Q: The target is a DUF2188 domain-containing protein from Sporomusa, with this sequence: MAKIKIYKVCSDSNWCAFKTIDSAVALIAAEIEAEAEDMKIGEETRGYYIAVTEMTEEEYDNLPDFNGF

The starting antibody Fv, numbered sequentially along its heavy (H:) and light (L:) chains, is: VH: EVQLQESGAELVRPGTSVKMSCKAAGYIFTNFSIGWVKQRPGHGLEWIGDIDPGNGKTNYNEKFKGKATLTADTSSSTAYMQLSSLTSEDSALYYCARTRPQFKRYFGYWGQGTLVTVSA VL: DIVMTQSPASLSASVGETVTITCRASENIKYKVTWYQQKQGKSPQLLVYNARIRHEGVPSRFSGSGSGTQFSLKINSLQPEDFGSYYCQHTYSLPWTFGTGTKLEIK

A model of the two together, with the target as the first chain:
Amino acid sequence: MAKIKIYKVCSDSNWCAFKTIDSAVALIAAEIEAEAEDMKIGEETRGYYIAVTEMTEEEYDNLPDFNGF
Amino acid sequence: EVQLQESGAELVRPGTSVKMSCKAAGYIFTNFSIGWVKQRPGHGLEWIGDIDPGNGKTNYNEKFKGKATLTADTSSSTAYMQLSSLTSEDSALYYCARTRPQFKRYFGYWGQGTLVTVSA
Amino acid sequence: DIVMTQSPASLSASVGETVTITCRASENIKYKVTWYQQKQGKSPQLLVYNARIRHEGVPSRFSGSGSGTQFSLKINSLQPEDFGSYYCQHTYSLPWTFGTGTKLEIK
Repeated sequence: MAKIKIYKVCSDSNWCAFKTIDSAVALIAAEIEAEAEDMKIGEETRGYYIAVTEMTEEEYDNLPDFNGF
Repeated sequence: EVQLQESGAELVRPGTSVKMSCKAAGYIFTNFSIGWVKQRPGHGLEWIGDIDPGNGKTNYNEKFKGKATLTADTSSSTAYMQLSSLTSEDSALYYCARTRPQFKRYFGYWGQGTLVTVSA
Repeated sequence: DIVMTQSPASLSASVGETVTITCRASENIKYKVTWYQQKQGKSPQLLVYNARIRHEGVPSRFSGSGSGTQFSLKINSLQPEDFGSYYCQHTYSLPWTFGTGTKLEIK
């Protein structure tokens, strides 16, 4: 089965996957911006990182629903 | 290629029911939810509900509970919506749509719409 | 229900211009906003979800922004095929309500 390149956005033990880096960065921006709305002096956002991996198109299509970190 | 083919236009009487279909092709039917959206001129778009064909679970907009019934037949890869007790308010274009991977509140692929006209 | 109010209701613009369509939510919906394009006589098409993420195949001239209650869809360098209606939708809490729509006319 042919594999495609995947960009995982990861935080703690949770993650979601994108076919392009632009989409991965966009999710991180959306998460951080929403998180920052309620932050107080001295608080930090969650840590996010991107892991590059691969999977088949079928594996990608079968990923579970993701509603946020 | 993902395709959603909806059934043809319906001309129906008030007080009756109509059942429309949405036949899916180009993907594994049980892997994605099918949602239904109503469009009337001057009223924009309304989300009716969705169904997960893999387990039959449905979510309904409370406004459409008792009006719409969502079902799916995995053997034919077809989702159905039945509208009951039809009134002129039910005259609209009805779309079925398939969710995108992972973010299953968002509809990435749409059928062509079924026009329902309720006329005395 | 959360109300999504779009502005403007309609606008006209020339090819090559940049336009911005806005959507206001009646309560904080974080980033749970989606933008759909509907060309005349066609089905809606997904453009942007989760405020900022372009759907696969959507040109980069489309960009979404905003958080909380204020959201925007920007179309840079408007093309003739961009003519049509644009709808926002929230998916924060049931029901998933759509905005009122913006009709974009090309001069």

A: All structures and binding effects here are computed predictions, not experimental findings.

Q: After H:I28T, does the binder bind the target more or less avidly?

A: Apparently neither; predicted binding is about the same. Isoleucine and threonine at this CDR-H1 position both only graze target E58, so there is little to gain or lose. A hydrogen bond from L:E56 to target Y60 disappears at no evident cost. The starting design remains the running best.

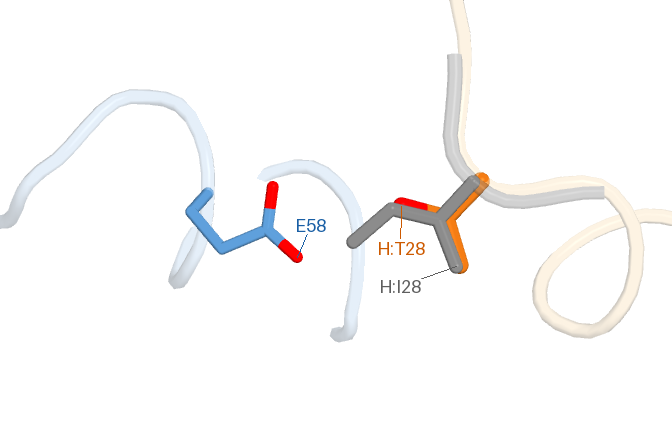
H:I28T beside target E58, with the old side chain in gray, the new one in orange and the target in blue. Throughout, dashed lines are the polar contacts of just the one model drawn; a bond that most other predictions lack is treated as absent in the text.

Q: Can H:Y106I be regarded as beneficial for engagement of the target?

A: Yes, the predicted benefit is large, and this becomes the running best. The contacts don't explain it: neither residue at this CDR-H3 position steadily touches the target, and the L:E56 bond to target Y60 is lost here too. Isoleucine may support the loop's binding shape better.

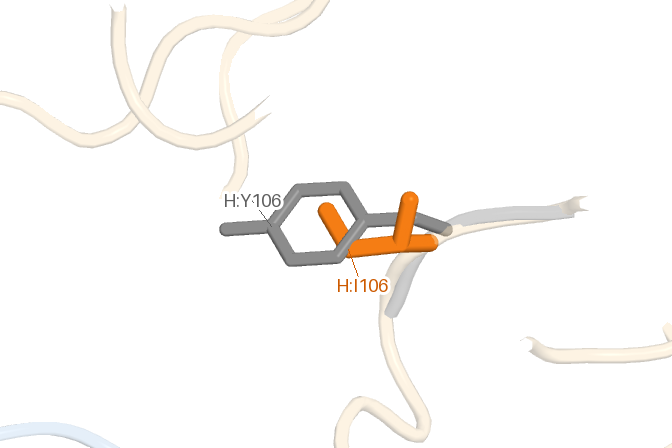
H:Y106I, with no target residue near enough to draw.

Q: Before I put H:P101F on the order sheet, tell me: does it hurt binding to the target?

A: Yes, predicted binding suffers badly, so H:P101 stays. Both residues pack against target Y60 and D61 from CDR-H3. With phenylalanine, however, H:F32 leaves D61, and H:Q102 trades target L63 for C16. The bulky ring probably crowds a spot that suits compact, rigid proline.

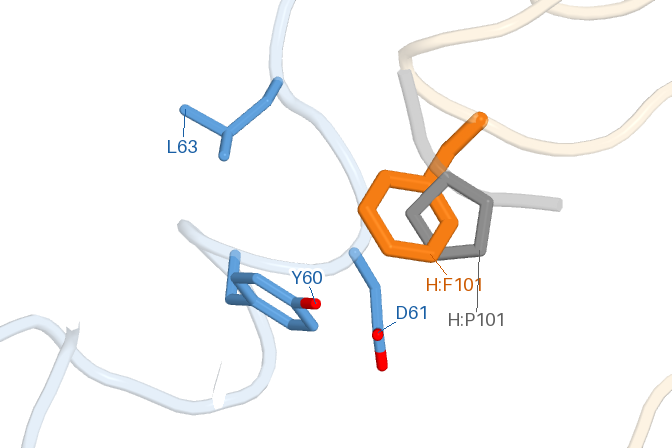
H:P101F with target Y60, D61 and L63.

Q: Does L:R52K confer improved recognition of the target?

A: Yes, predicted recognition improves, and the mutation is carried forward. Like arginine, lysine in CDR-L2 lies against A26, A29 and A30 on a target helix and forms a salt bridge with E33. The unchanged contacts leave the gain unexplained, though the slimmer lysine may fit this alanine surface more easily.

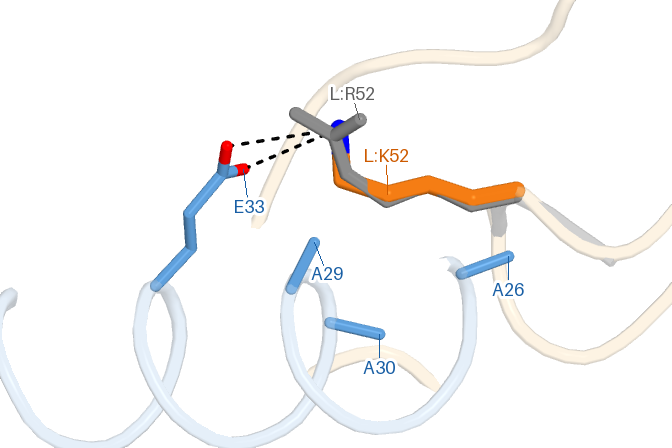
L:R52K with target A26, A29, A30 and E33.

Q: Rank H:Q102R against the running best: which binds the target more strongly?

A: The running best, by a wide predicted margin, so H:Q102 stays. Glutamine in CDR-H3 hydrogen-bonds to the target's A17 backbone and packs against A17 and L63. Arginine keeps that bond and the backbone pairing with F66, and reaches Y60 and D65. New salt bridges also join H:K104 to target D65 and L:R54 to D22.

But hydrogen bonds from the H:K104 backbone to D65, and from H:R105 and L:K32 to N67, are lost. The longer side chain seems to disturb the hold on the target's C-terminal loop.

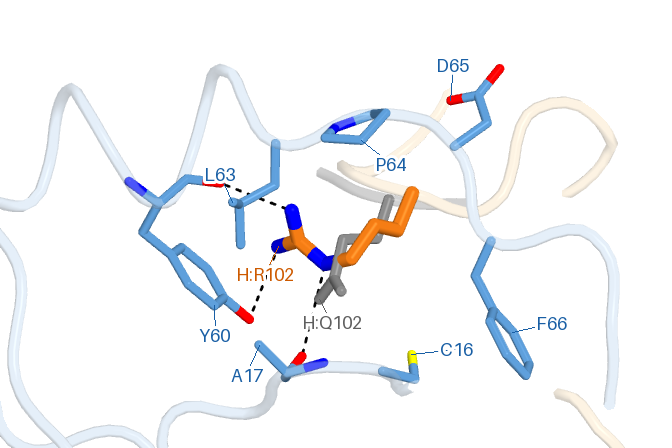
H:Q102R with target C16, A17, Y60, L63, P64, D65 and F66.

Q: Does H:G108A compromise binding relative to the running best?

A: No, the two are predicted to be about equal. Neither residue makes steady contact with the target, and this end of CDR-H3 apparently has room for a methyl group. The running best keeps glycine.

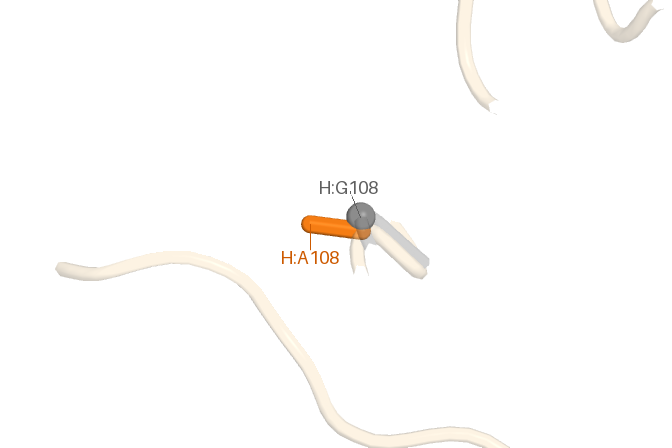
H:G108A, with no target residue within drawing range.

Q: After H:N55D/H:K57E/H:R100I, does the binder bind more or less avidly?

A: More avidly, the predictions say, and all three join the running best. The CDR-H2 positions, H:55 and H:57, have no steady target contact before or after. In CDR-H3, H:R100 brushes target Y60, whereas isoleucine makes no lasting contact. Nothing here accounts for the gain, and no single mutation can take the credit.

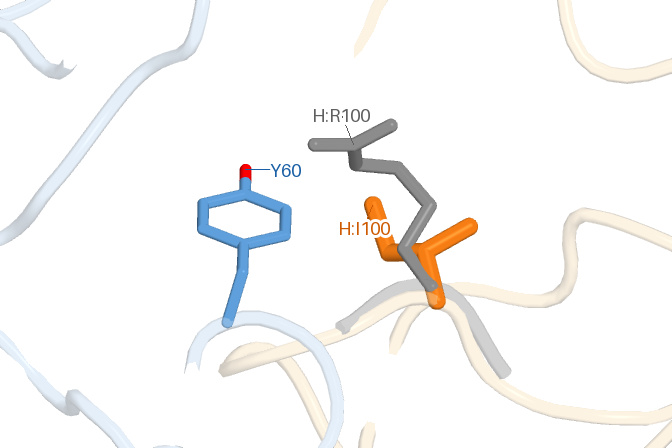
H:R100I near target Y60.

Q: Can H:P101R be regarded as beneficial for engagement?

A: No, it is predicted to be highly detrimental and is dropped. Arginine still packs against target Y60 and D61, but forms no salt bridge with the aspartate. H:F32 loses D61, the H:K104 backbone loses its bond to D65, and L:Y31 leaves L27. Gains elsewhere, including H:I28 against target N62, don't compensate. As with phenylalanine, bulk is the likely problem.

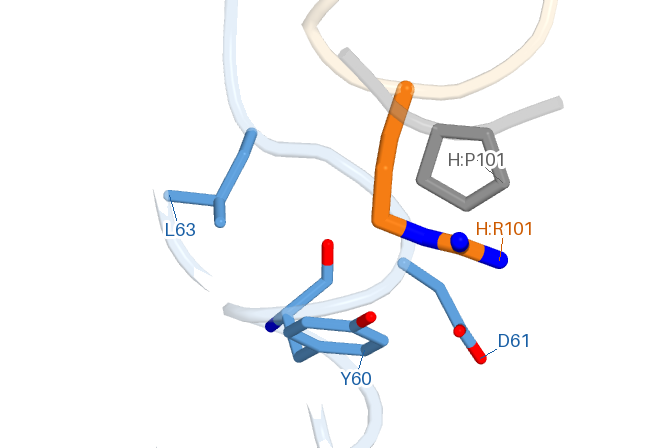
H:P101R with target Y60, D61 and L63.

Q: Before I order L:Y31T/L:Y49H/L:K52L, does it hurt binding?

A: Yes, predicted binding falls sharply, and none of these is kept. In CDR-L1, L:Y31 covers target L27, A30 and E31 and hydrogen-bonds to E31; threonine reaches only A30. Leucine at L:52 retains the packing on A29 and A30 but cannot form the E33 salt bridge. Histidine at framework position L:49 gives up a faint touch on target F18.

Hydrogen bonds to target D65 and N67 also go. Losing polar anchors on the helix is a plausible cause, but the blame can't be apportioned.

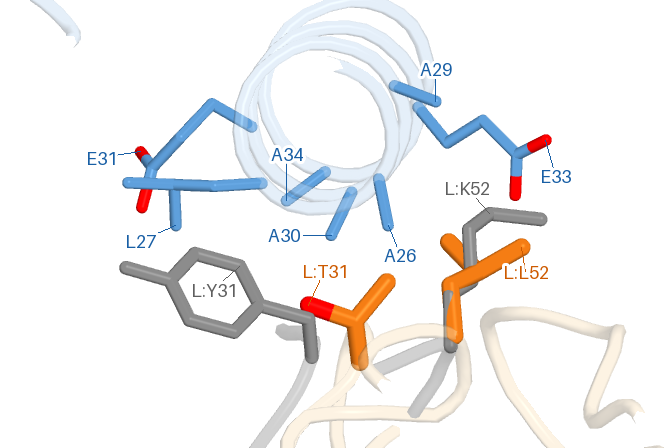
L:Y31T and L:K52L with target A26, L27, A29, A30, E31, E33 and A34.

Q: Does H:P101N/L:Y31L/L:K32T confer improved recognition?

A: No, predicted recognition is much worse, so the running best stands. Asparagine at H:101 keeps target Y60 and hydrogen-bonds to D61 instead of packing against it. Leucine at L:31 touches A30, E31 and A34, but loses L27 and has no hydroxyl to bond with E31. Threonine at L:32 lacks lysine's reach, and the bond to the target's N67 backbone disappears. Any of the three could contribute.

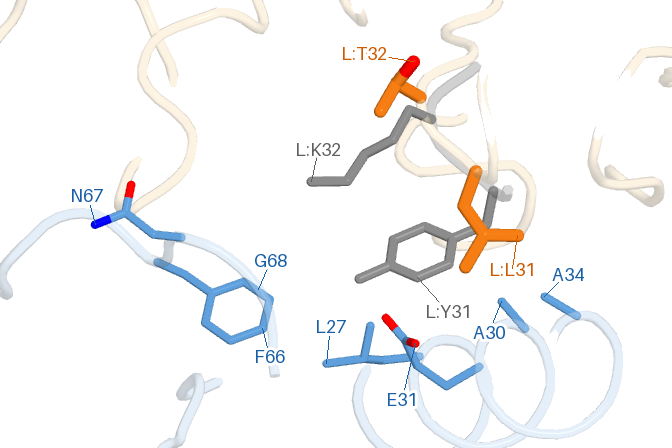
L:Y31L and L:K32T with target L27, A30, E31, A34, F66, N67 and G68.

Q: Rank H:P101I against the running best: which binds more strongly?

A: The running best is predicted to be stronger, and it stays. Isoleucine preserves the packing against target Y60 and D61, while H:F32 loses D61 and H:F103 loses target C16. The penalty is milder than with phenylalanine or arginine, which fits a site with limited room.

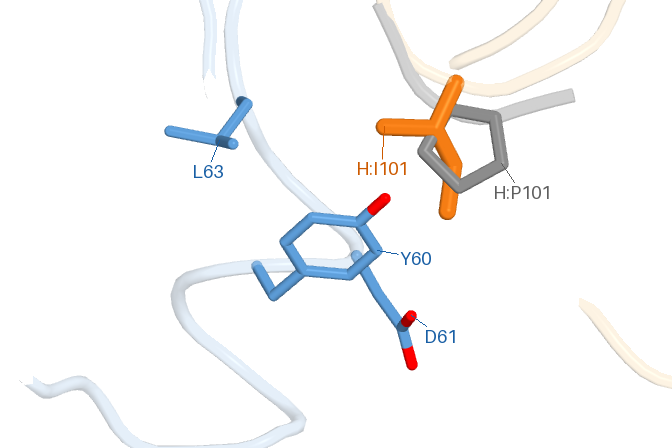
H:P101I with target Y60, D61 and L63.

Q: Does H:P101V/L:L94Y/L:W96L compromise binding relative to the running best?

A: No, it roughly matches it in the predictions, without replacing it. Valine packs against target Y60 and D61 as proline does, and neither CDR-L3 position steadily contacts the target before or after. The H:F32 and H:F103 contacts lost with isoleucine are lost here too, as is H:Q102's packing on target A17, so those losses alone don't decide the outcome. Valine may be small enough, though the light-chain mutations could be masking a cost.

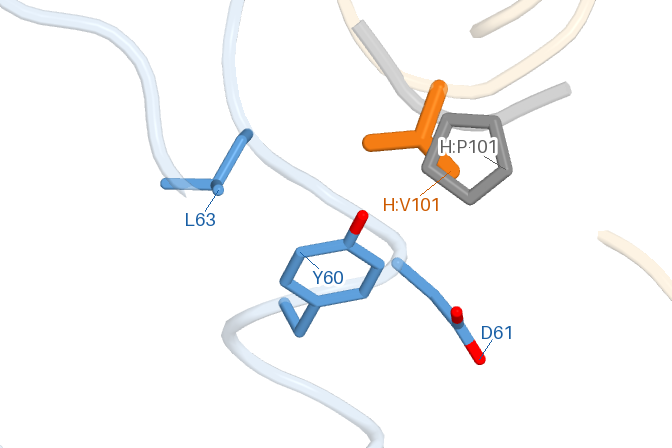
H:P101V with target Y60, D61 and L63.

Q: After H:F103H/L:Y49D/L:N50D, is binding more or less avid?

A: Less avid, according to the predictions, so the variant is set aside. H:F103 in CDR-H3 nestles against target C16, F18 and F66, whereas the more polar histidine only skims C16, D65 and F66. Aspartate at L:49 loses the slight contact with F18, and aspartate at L:50 in CDR-L2 stays marginal, near L27 and A30. Weaker hydrophobic packing could be responsible, as could added negative charge near an acidic target.

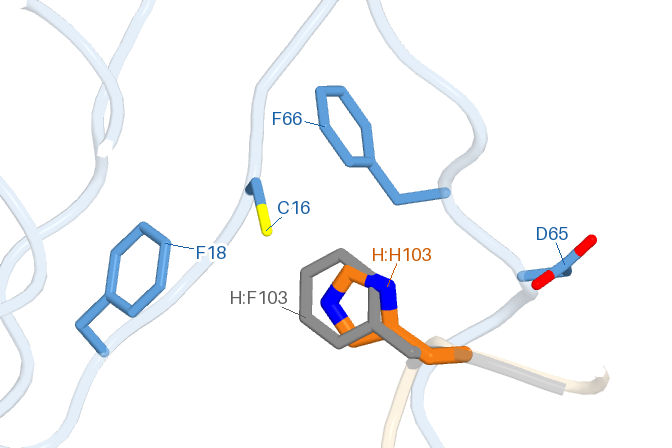
H:F103H with target C16, F18, D65 and F66.

Q: Can H:R105K be regarded as beneficial for engagement?

A: No, it is predicted to be inconsequential and isn't adopted. In the running best, this CDR-H3 arginine only grazes target N67. Lysine keeps the charge and has no steady contact, so little seems to be at stake.

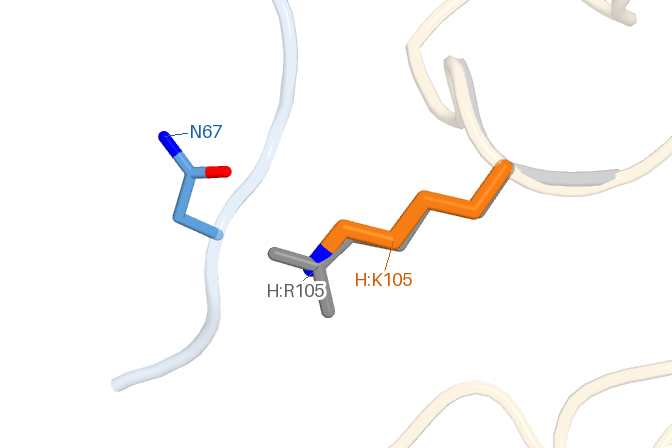
H:R105K near target N67.

Q: Before H:F103L goes on the order sheet, does it hurt binding?

A: Yes, predicted binding drops steeply, so phenylalanine stays. Leucine loses target C16 and F18 and hardly reaches F66. The bonds from H:K104 to target D65 and from L:K32 to N67 vanish as well. Since this mutation is made alone, it suggests that hydrophobicity is not enough: the patch seems to need a broad, flat ring.

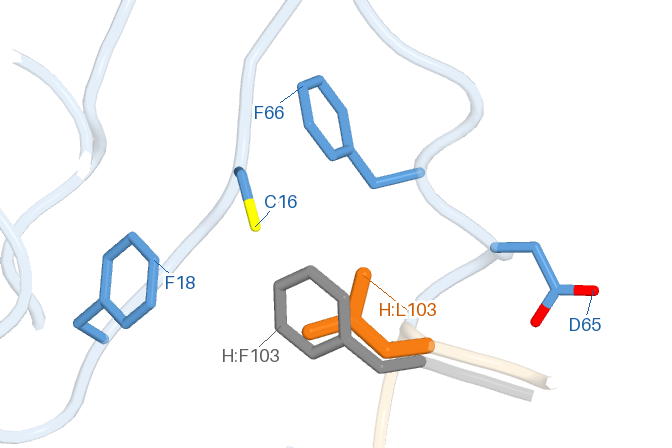
H:F103L with target C16, F18, D65 and F66.

Q: Does L:K52Y confer improved recognition?

A: No, predicted recognition worsens, and lysine is retained. Tyrosine packs against target A26 and A30 rather than A29 and A30, and replaces the E33 salt bridge with a hydrogen bond. L:Y31 also loses target L27, and L:K32 its bond to N67. A flexible, positive side chain probably suits this spot better than a neutral ring.

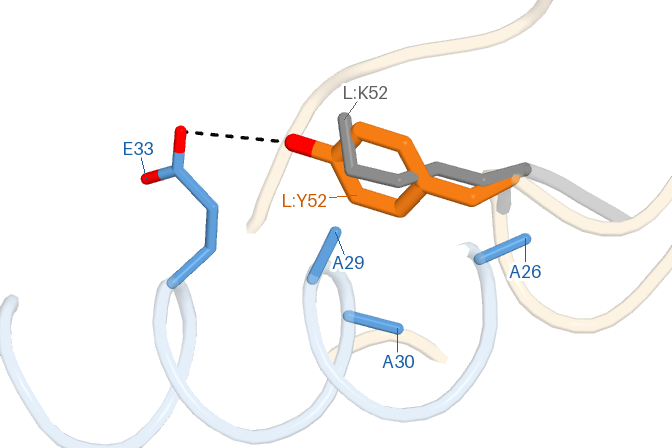
L:K52Y with target A26, A29, A30 and E33.

Q: Which design is best overall?

A: The one carrying H:N55D/H:K57E/H:R100I/H:Y106I and L:R52K. It is predicted to bind far better than the starting design, with a confidently modelled interface. Its sequence is: VH: EVQLQESGAELVRPGTSVKMSCKAAGYIFTNFSIGWVKQRPGHGLEWIGDIDPGDGETNYNEKFKGKATLTADTSSSTAYMQLSSLTSEDSALYYCARTIPQFKRIFGYWGQGTLVTVSA VL: DIVMTQSPASLSASVGETVTITCRASENIKYKVTWYQQKQGKSPQLLVYNAKIRHEGVPSRFSGSGSGTQFSLKINSLQPEDFGSYYCQHTYSLPWTFGTGTKLEIK

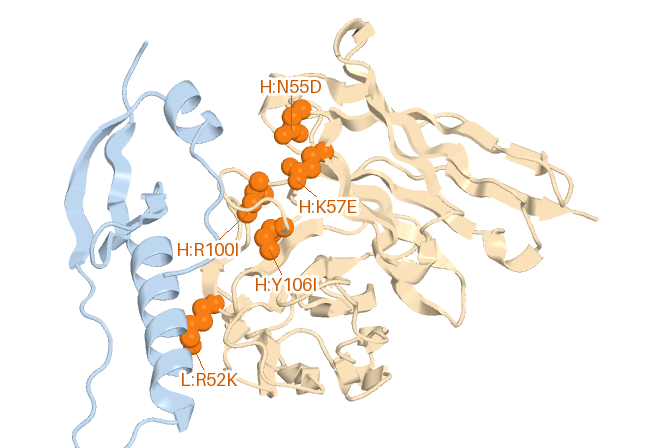
The final complex, with the target in pale blue, the binder in pale orange and side chains that differ from the start as orange spheres.

Q: What does this target want from a binder?

A: In CDR-H3, the predictions favor a compact residue at H:101, preferably proline, against target Y60 and D61. They favor glutamine at H:102, bonding to the A17 and F66 backbones, and phenylalanine at H:103 against C16, F18 and F66.

Along the target helix, they favor lysine at L:52, paired with E33. The best design also has L:Y31 bonding to E31 and hydrophobic L:I53 against F18, S23, A26 and L27, although tyrosine is only replaced in combinations and isoleucine never is. Away from direct contact, isoleucine at H:106 is strongly favored, and H:D55, H:E57 and H:I100 are favored as a set.

The predictions argue against bulk at H:101, arginine at H:102, losing the ring at H:103 and removing the charge at L:52. The hydrogen bonds from H:K104 to target D65 and from L:K32 to N67 also look worth protecting, since their loss repeatedly accompanies weaker predicted binding.